# A nanobody interface on a ubiquinone methyltransferase

The target was a protein from Alphaproteobacteria annotated as a bifunctional 3-demethylubiquinone-9 3-methyltransferase/2-octaprenyl-6-hydroxy phenol methylase, possibly just one domain of it.

Target sequence: MRPVLHQSYGTCPVCGERTAFTSYTHWLRDDFLCEQCHSIPRERAFAWCLNTFVPDWRSKVLHECSPADRSISSVMRREAANYVGTQYWPDRKAGQFYDGYRCENLEQLTFEDETIDLHVHLDVLEHVNSPKACFEEMERTLRPGGKIIFTTPVAIDKAKTERRALYTESGVQHLFEPEYHGNPISDQGALVTFHYGADLSDLILAWAPSCAVTMVTPHRHDIGIRGDHREVFLVEKVGSPTPAVRKKTGWNSMKRALAKLSQRA

The binder was a 119-residue nanobody (VHH), numbered sequentially along its chain rather than by an antibody scheme.

Starting design: QVQLVESGGGLVQPGGSLRLSCAASGFDLEDDDMYWVRQAPGKGPEWLSHMSDGGDEIKYTDSVKGRFTISRDNAKNTLYLQMNSLKPDDTAVYYCVALDSDEDFDLYWGQGTQVTVSS

A model of the two together, with the target as the first chain:
Amino acid sequence: MRPVLHQSYGTCPVCGERTAFTSYTHWLRDDFLCEQCHSIPRERAFAWCLNTFVPDWRSKVLHECSPADRSISSVMRREAANYVGTQYWPDRKAGQFYDGYRCENLEQLTFEDETIDLHVHLDVLEHVNSPKACFEEMERTLRPGGKIIFTTPVAIDKAKTERRALYTESGVQHLFEPEYHGNPISDQGALVTFHYGADLSDLILAWAPSCAVTMVTPHRHDIGIRGDHREVFLVEKVGSPTPAVRKKTGWNSMKRALAKLSQRA
Amino acid sequence: QVQLVESGGGLVQPGGSLRLSCAASGFDLEDDDMYWVRQAPGKGPEWLSHMSDGGDEIKYTDSVKGRFTISRDNAKNTLYLQMNSLKPDDTAVYYCVALDSDEDFDLYWGQGTQVTVSS
């Protein structure tokens, strides 16, 4: 019998049951499971944020991009009155349904302007080609007061987001050694296109200027939220989008200027 | 308007050296991640060297490590690739590439300069 290395008790925010949260390893991120529903800490963090900040989510028009067939994705699909789950198939017509999912590319959605109350996704943005295009489309399709709640791996100790790969018309450009994550639809992994850094909230503000952004990192033993990669992003559309004229200026230029002043001081 | 213009390519004998230049306009080189990329006939692009926007991280692919050196001159807004110990397998079009890390994370390519290593 394997010794229990980590255990706590409470109510699971995903399944709602009184349960134990148990790990037989020190790798809490993937192994600290609810004994009833087998949710992992970031799924419980997401569910807690969903229940806390959008308590009426069951009545909302809810879009989930790339849902799993388990955990909080199953709960939302079953319990949201107006649920739309989407998957991306590049060889199928966007807006049509295949295998119970609407075919959508998050970078170019076929939803009408201001028709969605809530966009959600777990660990999708590290696989997209243009997170800017994703946020422009989520902002466009959200009603005023609507929200985006999502998870993505983020390295809070890195100042800058790093593009790892780029899809082009002539194929994939691998700026660095390719990295793949598991893919719930395919045995072949999903290519990692981005490592997000501490600047992600600032990037989102620039991409979706009508929105407010908060990153929440729950740490709760009583609902089994422990370990690495517990960050949940909350994005709220607080006004109508304004067309933006973007100039090449930025964080990098300001950071370099401040660093030069510090070196001379 | 962002523009990258490479120069310094040409015909060189095996074992020779060349220095490629990439003049940037419309932005400051030190604000973007910069790359040298080459494309040999019948092959896909090979990402040779990277210099981070602060200049504090420099990487090379194994095929050029020890032979090629990336550098820049911020006053001239110019990126360089010093290529030593050239081999026939180094024959390619060489591109300077900038990555916009502030907004769209898109690549901006120069027009390329031909390097031919032949006896």

The site combined a stretch of target loops and strands, from K160 to F176, with nearby F194 and helical residues including K132, L203, W207, N252 and R256. It offered both hydrophobic surface and several positive charges.

All structures and outcomes here came from computed predictions of the interface, not from measurements of affinity. Each variant was made from the best design so far, the incumbent, and compared with it.

## The basic residues and the L175–F176 surface

D104L, in CDR3, came out behind in the prediction. The aspartate had only grazed target K132 and R163, whereas leucine packed against K132. Elsewhere, binder F105 lost its backbone hydrogen bond to target R163, and binder E30 and D31 lost hydrogen bonds to target R256 and S253. The added packing may have been poor compensation for removing an acid from basic surroundings.

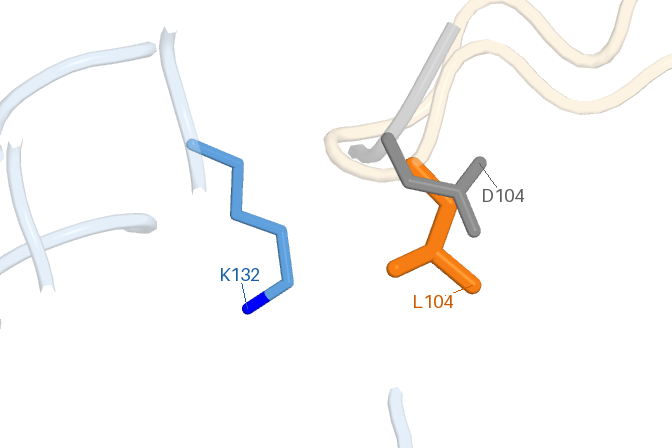
D104L beside target K132, with the old side chain gray, the new one orange and target residues blue. Throughout, dashed lines are the polar contacts of just the one model drawn; a bond that most other predictions lack is treated as absent in the text.

D102L, also in CDR3, scored about level with the incumbent and was not kept. The aspartate had formed a salt bridge with target K160 and a hydrogen bond with N252; leucine merely brushed L203. The pose shifted, and binder D53 gained packing against K160, which perhaps offset the loss.

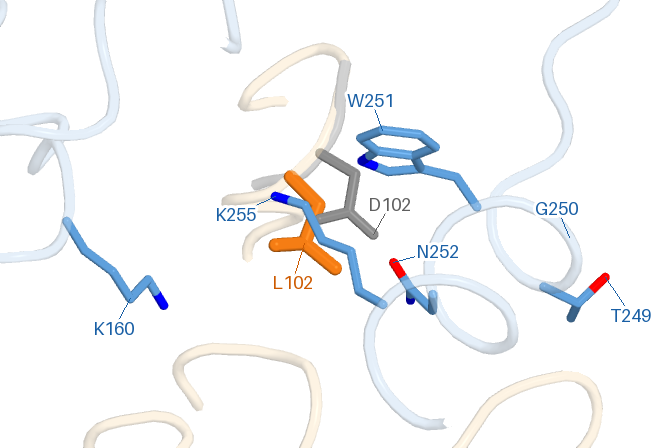
D102L with target K160, W251, N252 and K255.

Y35F, in CDR1, was predicted to strengthen binding and became the incumbent. Tyrosine had packed against target L175, while phenylalanine reached both L175 and F176. Removing the hydroxyl probably suited this hydrophobic surface. The pose also moved, giving binder D104 a salt bridge with target K132. The E30 and D31 hydrogen bonds disappeared here too, as in both earlier variants, so their loss did not track the outcome.

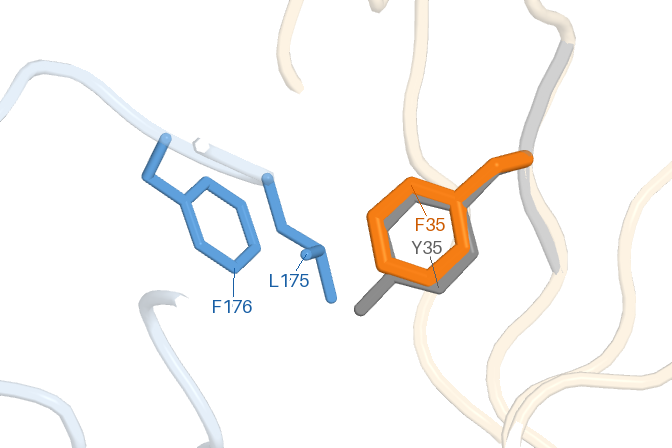
Y35F with target L175 and F176, the old binder laid onto the new pose.

D104W gave a poorer predicted binder. In the new incumbent, the aspartate formed salt bridges with target K132 and R256. Tryptophan only packed against K132, and in the shifted pose binder F105 lost its packing against target W207. As with leucine, a larger hydrophobic side chain seemed ill suited here, and may have disturbed its neighbour.

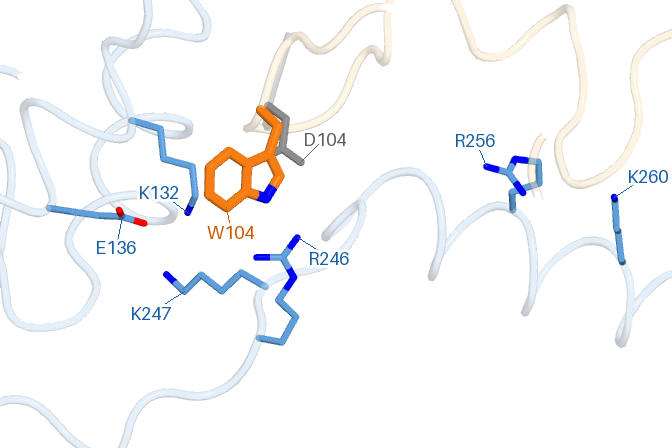
D104W with target K132, E136, R256 and K260.

## CDR3 and the face around W207

F105I with D106Y, both in CDR3, scored far below the incumbent. Binder F105 had packed against target T161, R163, F194, L203 and W207, with a backbone hydrogen bond to R163, while D106 had no consistent contact. The model could not place the variant reliably. Losing the well-surrounded ring was a plausible cause, although the pair did not separate the swaps.

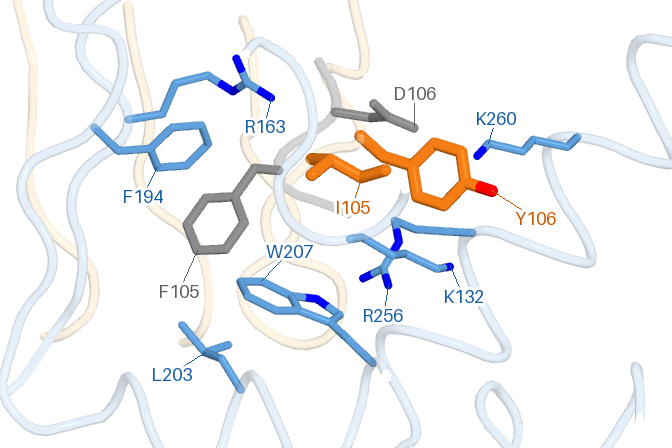
F105I and D106Y laid onto the earlier design's pose, with target R163, F194, L203 and W207.

F35Y with the CDR3 swap E103R was less likely to bind, by the model. Restoring tyrosine gave up the contact with target F176. Binder E103 had packed against target K132 and formed salt bridges with K132 and R256; arginine retained only the backbone hydrogen bond to W207. A positive charge might have been unwelcome there, but undoing Y35F could have explained the decline by itself.

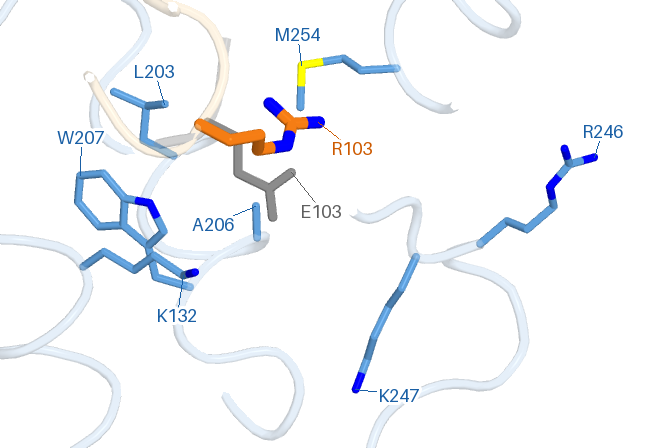
E103R with target K132, L203, A206 and W207.

L99F with D104P, both in CDR3, fell far behind in the prediction. Binder L99 had packed against target R163, and D104 had paired with K132 and R256. No dependable pose emerged to show what replaced these contacts. Phenylalanine could have crowded the interface, or proline could have restricted the loop while removing its charge; neither was tested alone.

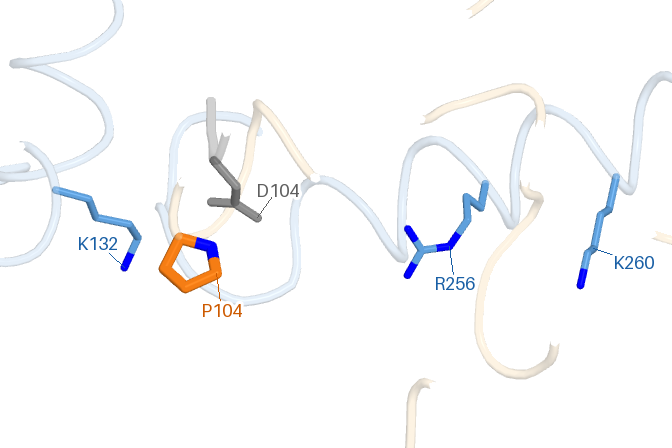
D104P with target K132, R256 and K260.

## The K160 side and CDR1

D53E in CDR2, together with Y108N in CDR3, left predicted binding essentially unchanged, and the incumbent stayed. Glutamate preserved the aspartate's salt bridge with target K160, suggesting that either length of acid could reach. Binder Y108 had made only glancing contact with target R256, and asparagine made none that persisted.

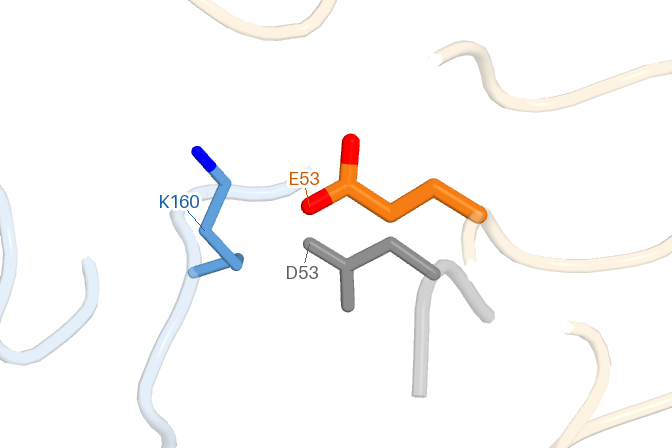
D53E beside target K160.

F27M with D31G, both in CDR1, scored much the same as the incumbent and was not carried forward. Binder F27 had skimmed target W251, while methionine had no stable contact. D31 had no regular partner in this incumbent, and glycine only brushed target N252. The pose shifted and binder D104 lost its salt bridge to target K132, with no evident net cost.

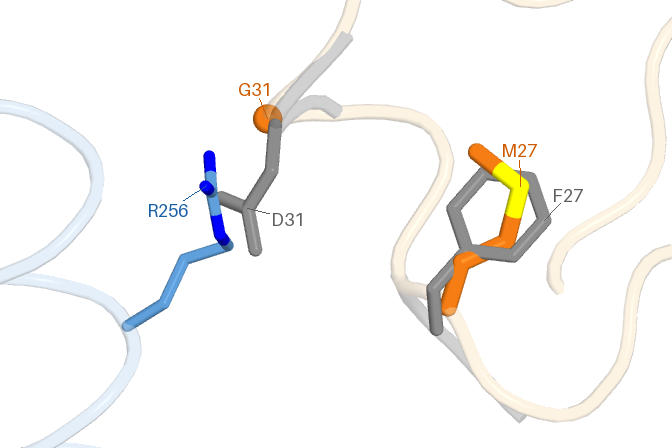
D31G and F27M with target R256, the old binder laid onto the new pose.

S101W with D104E, both in CDR3, was predicted to weaken binding greatly. Binder S101 had lightly touched target K160, and D104 had formed its salt bridges to K132 and R256. The variant's placement was too uncertain to interpret. Tryptophan might not have fitted where serine did, or the longer acid might have disturbed the loop. Keeping a negative charge at 104 was not sufficient in this pair.

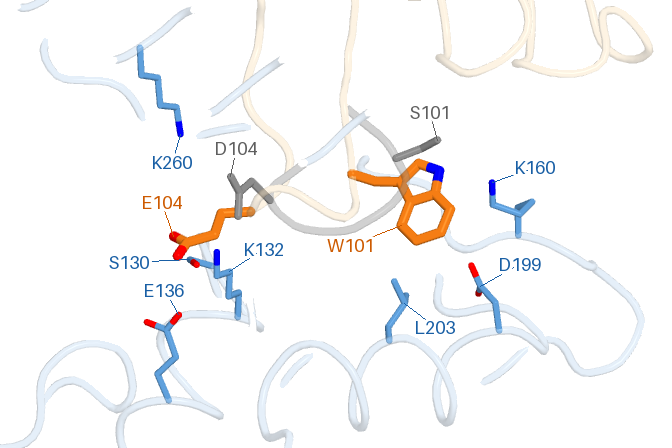
S101W and D104E laid onto the earlier design's pose, with target K132, K160, D199 and L203.

## Along CDR3 and the neighbouring framework

E103G with L107V, both in CDR3, came out ahead in the prediction and became the incumbent, retaining Y35F. Glycine gave up the glutamate's packing on target K132 and its salt bridges to K132 and R256, but kept the backbone hydrogen bond to W207. Valine packed against target L166, as leucine had. Binder framework residue P45 gained packing against target Q173, and binder D104 exchanged its K132 salt bridge for packing. Smaller side chains may have let the loop settle more comfortably, though neither swap could be credited alone.

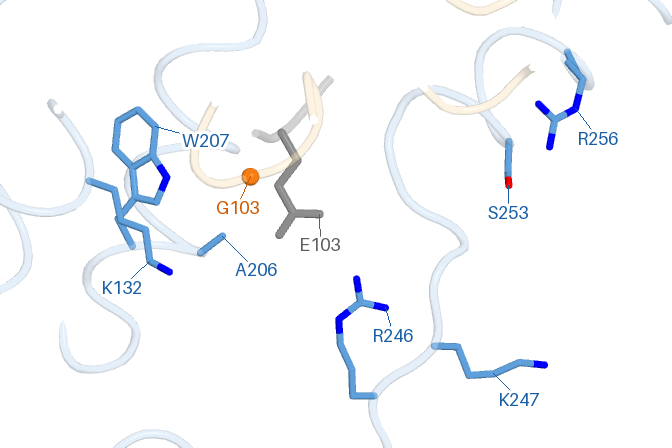
E103G with target K132, A206, W207 and R256.

L99R, in CDR3, made a much poorer predicted binder. Leucine had packed against target R163, and with arginine the model found no trustworthy pose. A long, positive side chain beside another arginine probably brought repulsion, crowding or both. Excess bulk would also fit the earlier variant containing L99F.

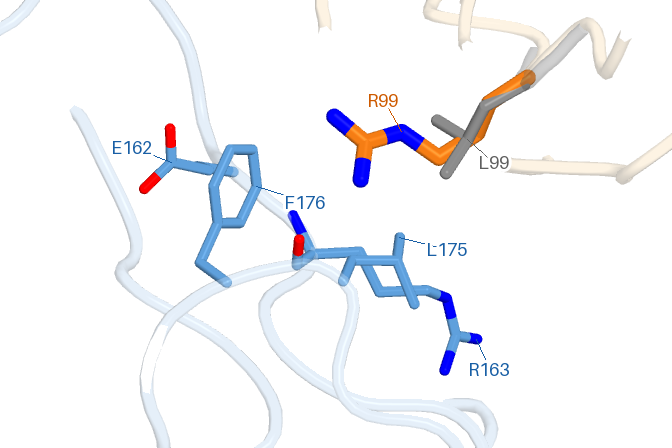
L99R laid onto the earlier design's pose, with target E162, R163, L175 and F176.

D32V, in CDR1, scored far below the incumbent. Neither aspartate nor valine consistently touched the target, so direct contacts did not explain the result. The pose shifted: binder framework residue W47 lost its hydrogen bond and packing with target Q173 and gained packing on F176. Binder W109 now packed against Q173, and D104 regained its salt bridge to target K132. D32 may have supported the binder's own loop shape.

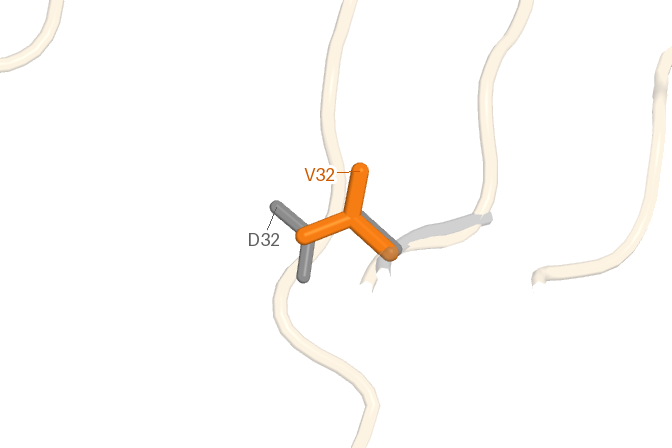
D32V with the old binder laid onto the new pose and no target residue near enough to be drawn.

F105Y, in CDR3, was far less likely to bind, by the model. The phenylalanine had sat among target T161, R163, F194, L203 and W207, whereas the tyrosine variant could not be positioned with confidence. Only a hydroxyl had been added, suggesting a close-fitting pocket with no room or partner for it. Such a pocket would also be consistent with the earlier result for the variant containing F105I.

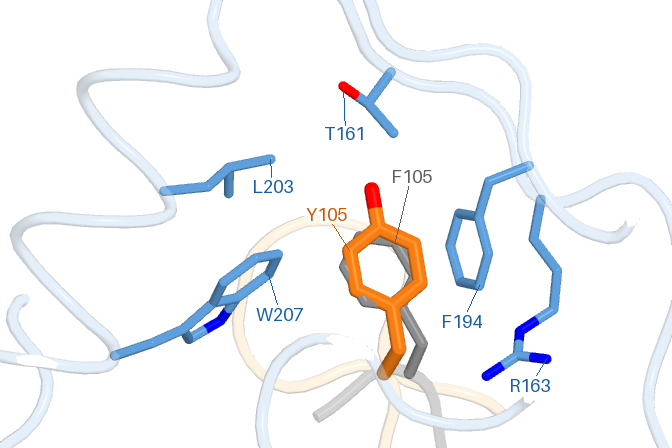
F105Y with target T161, R163, F194, L203 and W207.

## What the target favored

The best design carried Y35F, E103G and L107V. It scored far above the start, although its predicted interface was only moderately confident.

Final design: QVQLVESGGGLVQPGGSLRLSCAASGFDLEDDDMFWVRQAPGKGPEWLSHMSDGGDEIKYTDSVKGRFTISRDNAKNTLYLQMNSLKPDDTAVYYCVALDSDGDFDVYWGQGTQVTVSS

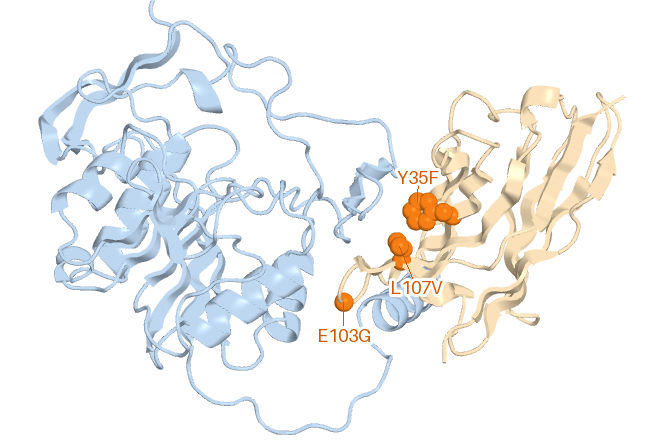
The whole final complex, with the target pale blue, the binder pale orange and side chains that differ from the start as orange spheres.

The predictions favored a hydrophobic centre: binder F105 in the pocket beside target F194, L203 and W207, F35 against target L175 and F176, and L99 against target R163. Binder P45, W47 and H50 extended the contact along target Q173 to F176. Glycine at 103 and valine at 107 were favored together, preserving the backbone bond to target W207 and the packing on L166.

Acids complemented the basic rim, with binder D53 and D102 meeting target K160, and E30 and D31 meeting R256. Several individual salt bridges proved dispensable in the model, and positions 27, 31, 53, 102 and 108 tolerated the swaps tried. Aspartate remained the preferred residue at 104, and also at 32 despite its lack of steady target contact. The predictions argued against a ring hydroxyl at 35 or 105, arginine at 99, large hydrophobic side chains at 104 and valine at 32.